# Side-chain preferences at a minibinder interface with RNA 2',3'-cyclic phosphodiesterase

The target is an RNA 2',3'-cyclic phosphodiesterase from Bacillaceae: MGHHPHYFIGIPIPEELRNWLSSWQEEISNAAMYKTWTNEEDFHITLKFLGGMNTATFNRVAELIDNLEPPEVFFTEIGDLGFFGKKSQPRVVWAGVDPSPSLLGLQNQIEEKLSELGVEQDHRPYKPHITLAKKWADLDSSLSSREDLKQNLPGPNTQRMLIDEFHIYQIEPQKEVKYKPVLTKNLKE

The starting design is a 64-residue minibinder: MSSYPKDRLAFAMGVVEKHAGLSYSEVERKYRQALGVEEDDPADPDEMALIRYAFEEYQRRAAQ

The two are predicted to dock like this:
Amino acid sequence: MGHHPHYFIGIPIPEELRNWLSSWQEEISNAAMYKTWTNEEDFHITLKFLGGMNTATFNRVAELIDNLEPPEVFFTEIGDLGFFGKKSQPRVVWAGVDPSPSLLGLQNQIEEKLSELGVEQDHRPYKPHITLAKKWADLDSSLSSREDLKQNLPGPNTQRMLIDEFHIYQIEPQKEVKYKPVLTKNLKE
Amino acid sequence: MSSYPKDRLAFAMGVVEKHAGLSYSEVERKYRQALGVEEDDPADPDEMALIRYAFEEYQRRAAQ
């Protein structure tokens, strides 16, 4: 093949919060069928999609990210169930992520730094989220009530999450756990 | 590398071929539209990887 591995930059979800979100997936599965359920080990908040990169390009990106002056650690809130797509057959179901000034600042810092290497900036509004499932599976069924589903979710509607690191992830689409961290950047304590 | 399901890859390649000559970003927009994704909906890494792979594959075939 002449193709290179594909990468993105993202924030990992801590184990306790992954367990909580996995419990949401179980409840959602009682009300909706999706073709793809995010593996608990693959939960993340995307910061920037990078695309395919050969080794030389990856090394340049990795060096730039590794040398980036990181912000101090910060908290953000995650949760509140959300959806993209049709109301009765939503294409994606997700847990929200509060777009706090610190999170938006980190995302913008990464965008600006990568533009120095010619990586095109994404000018769409940044909407941080954690995908739980995607691709509605049963065209003969419908989600009867988003509000009822939200009210049935186990545990709290939101939880506070410490943001203290992010990764460059390599996408390995054939694996059960698809996102492999290949560089870790720690934020400042 | 190329372990995408054949039907998903064929769909993405179809979008790329239909819009041959457009920039990657416009082909990506067309692909998202074909999937029913709203313009302001966030990018999904798996979908972005697939459409980029299809775009690159089309260009590679066209260069042969």
């Amino acid at each position: 093949m002449g193709h290179h591995p594909h990468y993105f930059i993202g924030i990992p979800i801590p184990e306790e919060l992954r367990n909580w979100l996995s419990s949401w997936q179980e409840e959602i599965s009682n009300a909706a069928m999706y073709k793809t359920w995010t593996n608990e080990e693959d939960f993340h908040i995307t910061l920037k999609f990078l695309g395919g990169m050969n080794t030389a390009t990856f090394n340049r990106v990795a060096e730039l990210i590794d040398n980036l002056e990181p912000p101090e650690v910060f908290f953000t809130e995650i949760g509140d169930l959300g959806f993209f797509g049709k109301k009765s057959q939503p294409r994606v179901v997700w847990a929200g992520v509060d777009p706090s000034p610190s999170l938006l600042g980190l995302q913008n810092q990464i965008e600006e730094k990568l533009s120095e290497l010619g990586v095109e900036q994404d000018h769409r509004p940044y909407k941080p989220h954690i995908t739980l499932a995607k691709k509605w599976a049963d065209l003969d069924s419908s989600l009867s009530s988003r509000e009822d589903l939200k009210q049935n979710l186990p545990g709290p509607n939101t939880q506070r999450m410490l943001i203290d690191e992010f990764h460059i992830y390599q996408i390995e689409p054939q694996k059960e756990v698809k996102y492999k961290p290949v560089l870790t950047k720690n934020l400042k304590e | 590398m190329s372990s995408y399901p054949k039907d998903r890859l064929a769909f993405a390649m179809g979008v790329v071929e239909k819009h041959a000559g457009l920039s990657y970003s416009e082909v990506e927009r067309k692909y998202r539209q074909a999937l029913g994704v709203e313009e302001d909906d966030p990018a999904d890494p798996d979908e972005m990887a697939l459409i980029r792979y299809a775009f690159e594959e089309y260009q590679r075939r066209a260069a042969q």

The target site combines basic residues (R91, R124, K127, K134, K135, K178), aromatic residues (F8, F49, F84, Y179) and the N-terminal histidines H3 and H6. The binder meets it mainly through helix 3 and the acidic loop before it. All structures and binding outcomes here are computed predictions, not measurements. Each step applies its swaps to the best design so far, called the reference, which is initially the starting design.

## Helix 3 and the acidic loop

Step 1 evaluates D41P+R52K. In the loop, binder D41 rests on target F84 and forms a salt bridge with R91, while binder R52 in helix 3 lies against target H6. This binder is predicted to bind more weakly than the reference. No reliable pose emerges, so the cause is uncertain, although proline cannot keep the salt bridge and restricts the backbone.

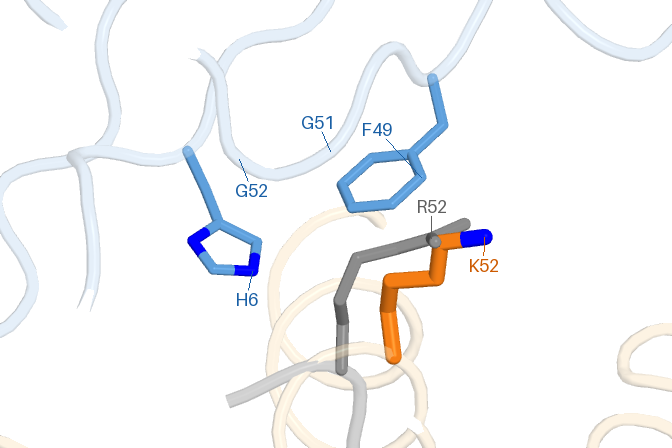
The R52K swap beside target H6, F49, G51 and G52, with the old side chain gray, the new one orange and target residues blue. Dashes in these pictures mark polar contacts in a single prediction; a bond that most other predictions lack is treated as absent in the text.

Step 2 makes D46L+E57R in helix 3. Binder D46 pairs with target K134 and K178 and hydrogen-bonds to Y179, and binder E57 hydrogen-bonds to target H3. The variant shows greatly reduced binding in the prediction. Its placement is unresolved, but removing two acids and adding a base plausibly suits this basic site poorly.

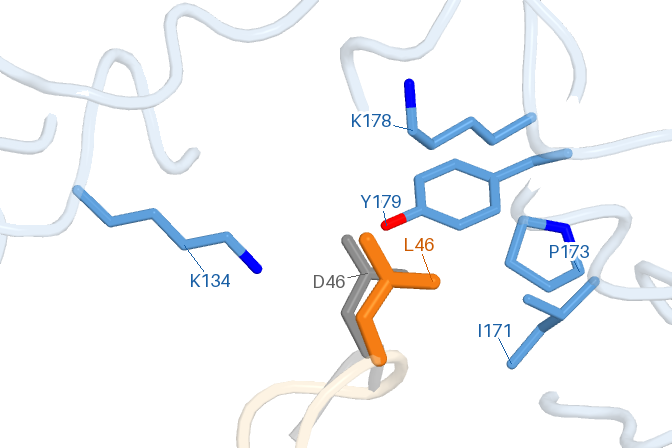
The D46L swap among target K134, I171, P173, K178 and Y179.

In step 3, A43E+M48I changes binder A43, a loop residue that grazes target R124, and binder M48, which reaches from helix 3 to target F49. The pair is predicted to underperform the reference. The new contacts are unknown, though branched isoleucine may fit against the ring less well than flexible methionine.

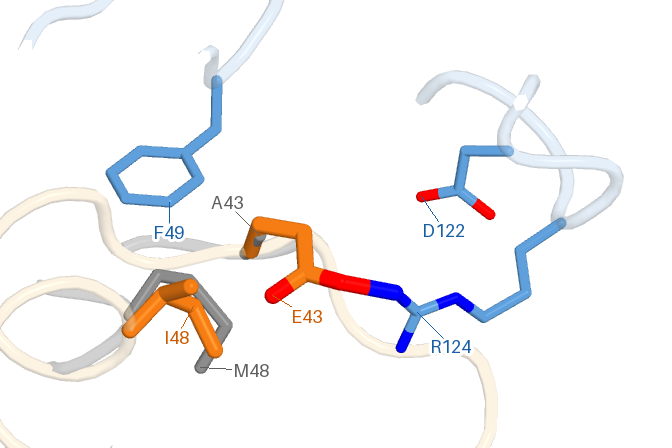
The A43E+M48I swaps with target F49, D122 and R124.

Step 4, D46L+R60S, again replaces the acid facing target K134, K178 and Y179, now together with binder R60, which brushes target G2 from late in helix 3. Compared with the reference, this binder shows a loss of predicted affinity. It has no dependable pose, and the missing carboxylate is the likeliest cause.

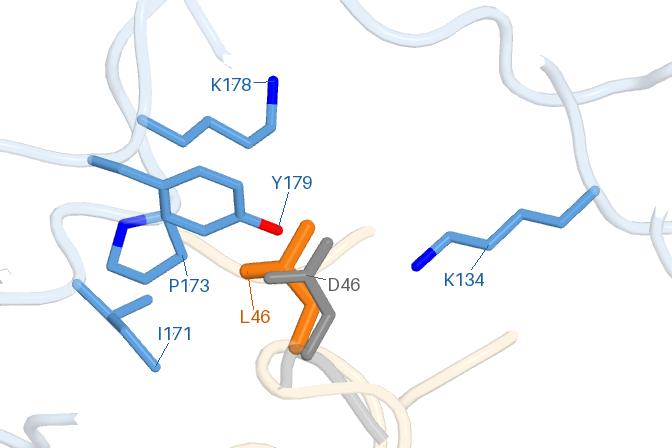
The D46L swap, with target K134, K178 and Y179 among its neighbours.

Step 5 evaluates D44N+A49Y. Binder D44 in the loop forms a salt bridge with target K134, and binder A49 in helix 3 sits against target H6 and F49. Modelled binding is weaker than that of the reference. Without a trustworthy structure, lost charge and crowding by the tyrosine both remain possible explanations.

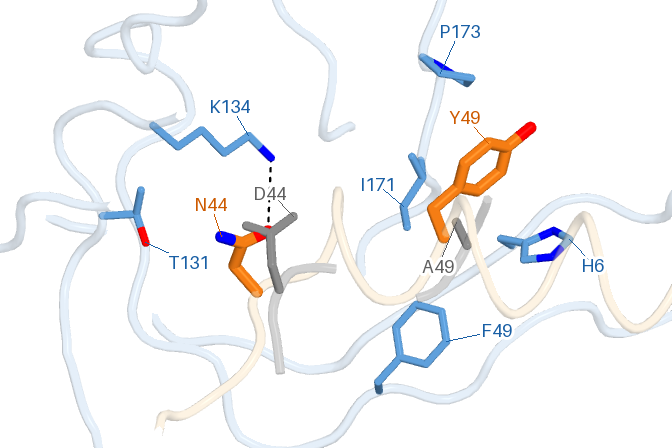
The D44N+A49Y swaps near target H6, F49 and K134.

Step 6, E47G+R60Q, alters two helix 3 residues: binder E47 pairs with target K135, and binder R60 only skims target G2. The variant shows sharply reduced computed binding. It cannot be placed with confidence, but glycine removes a charge and may also destabilize the start of the helix.

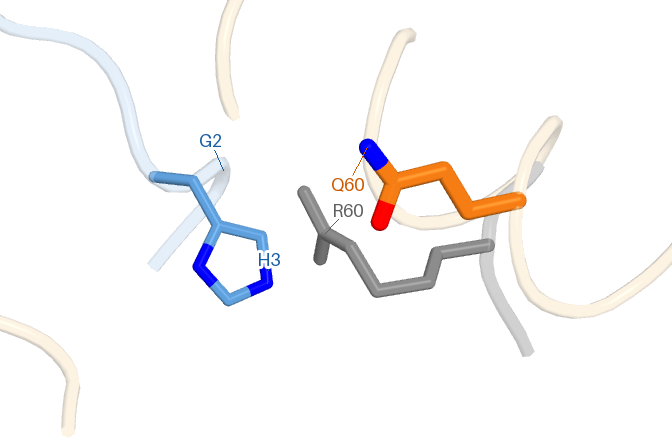
The R60Q swap beside target G2 and H3.

In step 7, P5R+M48V replaces binder P5, a loop residue without a lasting target contact, and the methionine lying on target F49. The set falls below the reference in predicted binding. The pose is again uncertain; valine, like isoleucine, branches near the backbone and may fail to reach the ring.

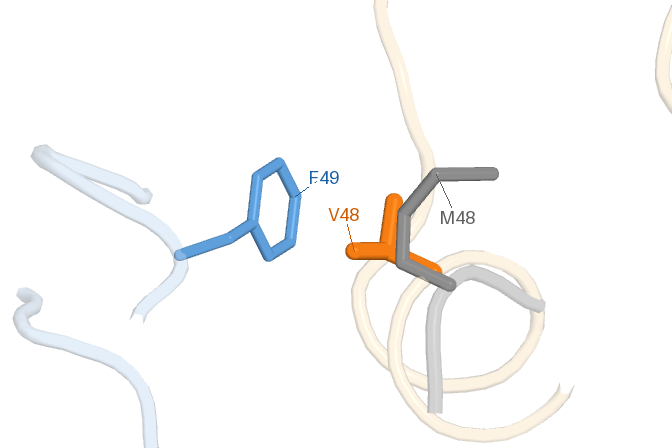
The M48V swap with target F49.

## The binder's N-terminus and the salt bridges

Step 8 makes M1Q+E47D. Binder M1 lies across target H3, H4 and P5, and binder E47 pairs with target K135. Relative to the reference, predicted affinity is essentially unchanged, and the swaps are not retained. Binder Q1 has no stable contact, D47 keeps the salt bridge, and R60 now touches target M1. The shorter acid appears adequate, and the binder's first side chain seems to matter little.

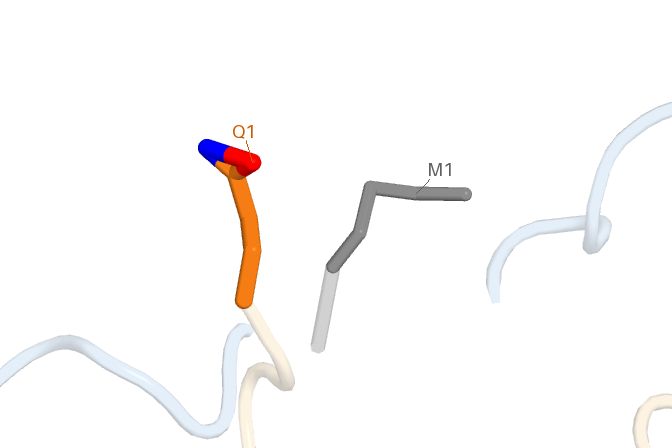
The M1Q swap, with the old binder laid onto the new pose and no target residue close enough to draw.

Step 9 evaluates S3G+D46T. Binder S3, in the N-terminal loop, hydrogen-bonds to the backbone of target Q174, while binder D46 engages target K134, K178 and Y179. This binder is expected to bind far more weakly than the reference. No firm pose is available, but threonine, though polar, cannot form aspartate's salt bridges.

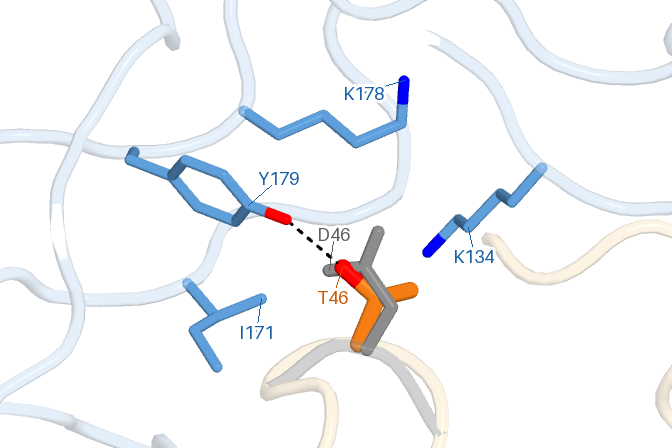
The D46T swap among target K134, I171, K178 and Y179.

Step 10, S3G+D41E, removes the same serine from beside target Q174 and lengthens the loop acid that meets target F84 and R91. The variant shows improved predicted binding and becomes the reference. Binder G3 only grazes target P173 and Q174, binder E41 keeps both partners, and the backbone of binder G36 gains a hydrogen bond to target R91. The longer acid may let the loop settle better around that arginine, although neither swap is isolated. Since S3G is tolerated here, D46T probably explains the previous step.

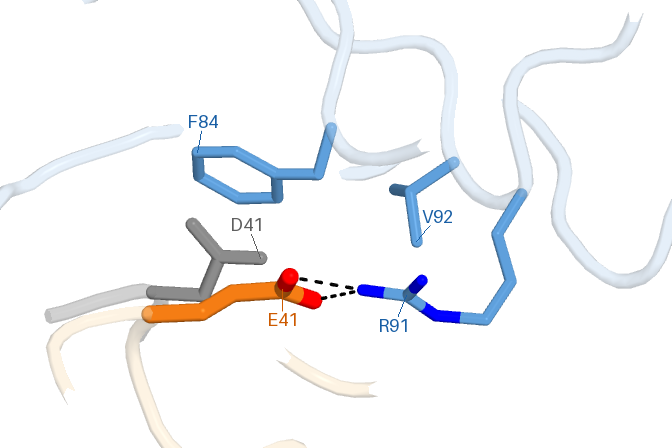
The D41E swap with target F84, R91 and V92.

## The face against target H3, H6 and F49

In step 11, R52E+E56V changes two helix 3 residues: binder R52 rests on target H6, and binder E56 makes only glancing contact with target H3 and H6. The pair is predicted to outperform the reference by a wide margin and is carried forward. Binder E52 stays against target H6 and hydrogen-bonds both to it and to the backbone of target G52, while binder V56 settles on target H3. A carboxylate can accept hydrogen bonds that arginine cannot, and valine offers the histidine ring a nonpolar surface, so either or both may contribute.

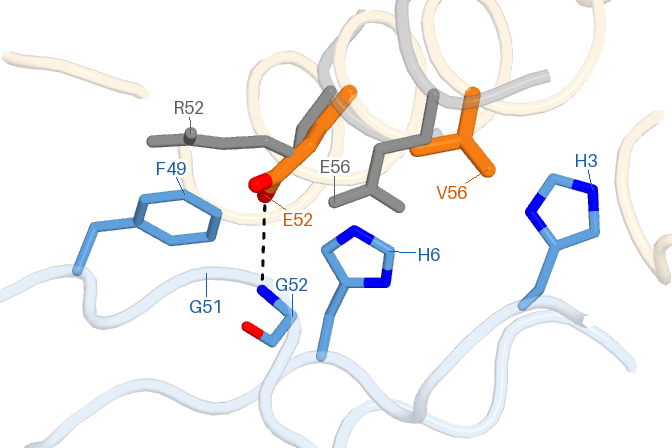
The R52E+E56V swaps with target H3, H6, F49, G51 and G52.

Step 12, D44Q+Y53S, replaces the loop acid paired with target K134 and the helix 3 tyrosine lying on target H3. Against the new reference, this binder shows a large loss of computed affinity. Binder Q44 hydrogen-bonds to target H129 and T131, and binder S53 hydrogen-bonds to target H6 and touches target M1. However, the salt bridges from binder positions 44 and 47 disappear, and binder D46 loses target Y179. The new neutral bonds apparently fail to make up for the lost ion pairs and ring contacts.

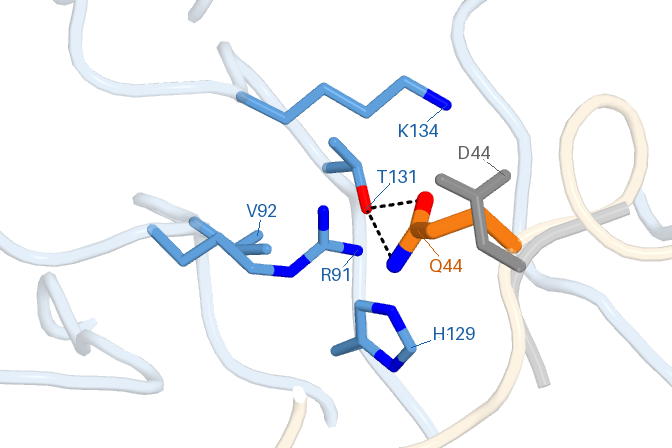
The D44Q swap near target H129, T131 and K134.

Step 13 evaluates E52L+Y53N, where binder E52 bonds to target H6 and G52 and binder Y53 covers target H3. Binding is predicted to be much weaker than that of the reference. Binder L52 lies against target H6 and G51, and binder N53 hydrogen-bonds to target H6. Elsewhere, binder P45, A49 and E57 lose target T46, F49 and H3, respectively. This suggests that helix 3 sits less well without the glutamate's bonds and the tyrosine ring.

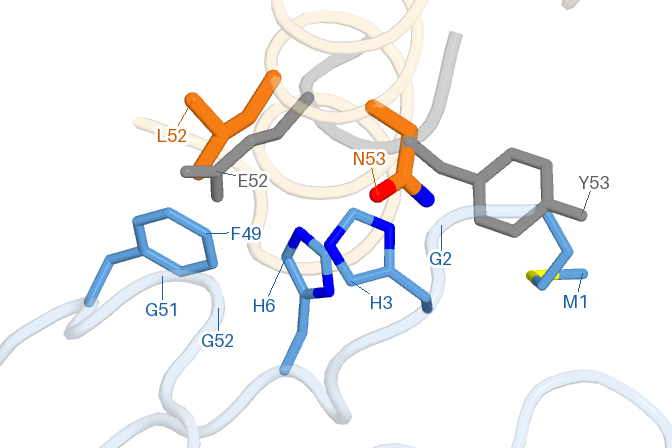
The E52L+Y53N swaps near target H3, H6, G51 and G52.

Step 14, Y53S+V56S, puts serine in place of two binder residues that lean on target H3. The variant shows reduced modelled binding. Binder S53 scarcely reaches target H6, and binder S56 has no persistent partner. Binder E57 loses target H3, binder E47 loses target K135, and binder Y4 shifts from target P173 to K135. The serines are probably too small to cover the histidine.

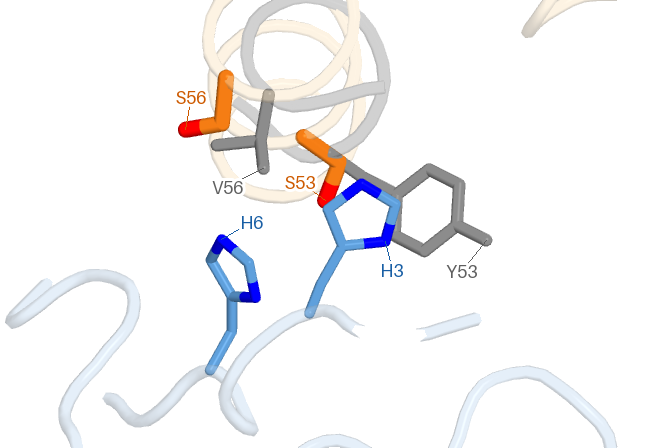
The Y53S+V56S swaps with target H3 and H6.

In step 15, V37Y+M48I changes binder V37, which touches target R91 from the loop, and binder M48, which lies on target F49. The pair is predicted to underperform the reference severely. Binder Y37 still meets target R91, but binder I48 makes no steady contact, and binder P45 and A49 lose target T46 and F49, respectively. Poorer packing around that phenylalanine would fit steps 3 and 7 too, although the tyrosine may share responsibility.

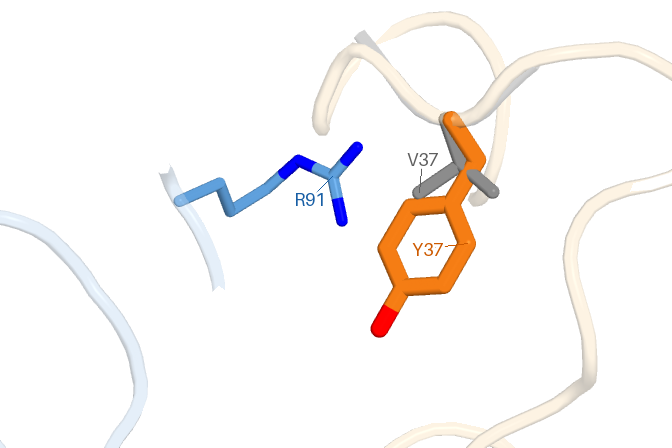
The V37Y swap beside target R91.

## Charges on helices 1 and 2

Step 16, R8D+E28R, reverses two charges. Binder R8 in helix 1 lies near the like-charged target K135. Binder E28 in helix 2, paired with target R124 in the starting design, now hardly reaches it. Compared with the reference, this binder shows a gain in predicted affinity, and both swaps are kept. Binder D8 takes over from E47 as the partner of target K135, binder R28 pairs with target E120, and binder E41 adds a backbone hydrogen bond to target R124. Better charge matching is the likely reason, though the two swaps cannot be weighed separately.

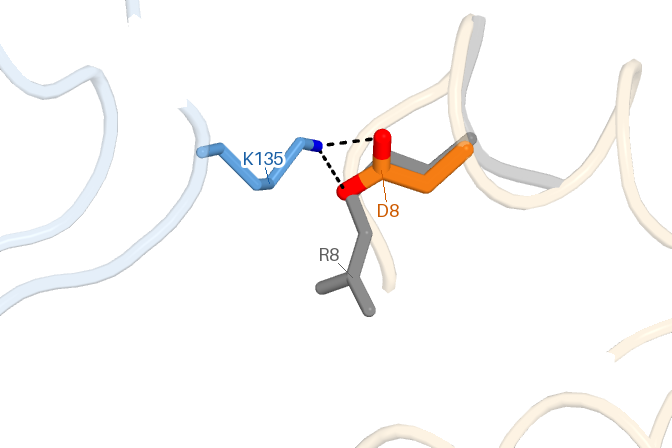
The R8D swap beside target K135.

## The interface as a whole

The best design carries S3G+R8D+E28R+D41E+R52E+E56V and is predicted to bind far better than the start: MSGYPKDDLAFAMGVVEKHAGLSYSEVRRKYRQALGVEEDEPADPDEMALIEYAFVEYQRRAAQ

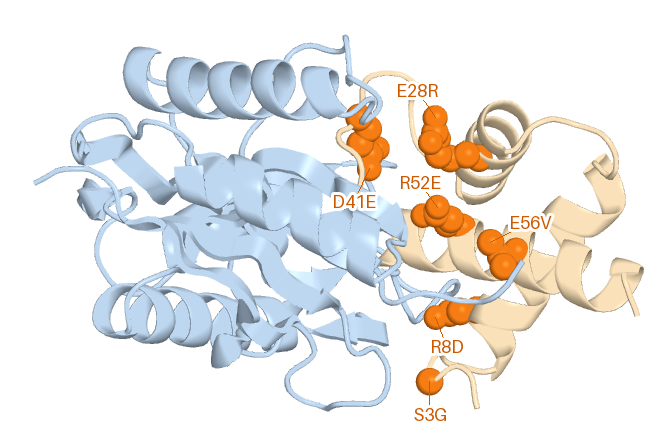
The whole final complex, with the target pale blue, the binder pale orange and side chains that differ from the start as orange spheres.

The predictions favor acids facing the target's basic residues: binder D46 at target K134 and K178, binder D44 at target K134, binder E41 at target R91, and binder D8 at target K135. Either acid appears acceptable at binder position 47. Charge matching is local, since binder R28 finds a partner in target E120.

Around the target's rings, they favor close packing. Binder P42 and P45, never varied, lie on target F84 and F8, while flexible M48 and small A49 of the binder meet target F49. Binder position 52 seems to need a hydrogen-bond acceptor such as glutamate for target H6 and G52, and binder Y53 and V56 provide aromatic and nonpolar cover for target H3.

Because every swap comes with a partner, these single-position preferences remain inferences. Within that limit, the predictions argue against neutral residues at binder positions 44 and 46, proline at 41, glycine at 47, β-branched residues at 48, bulk at 49, and small polar residues at 53 and 56.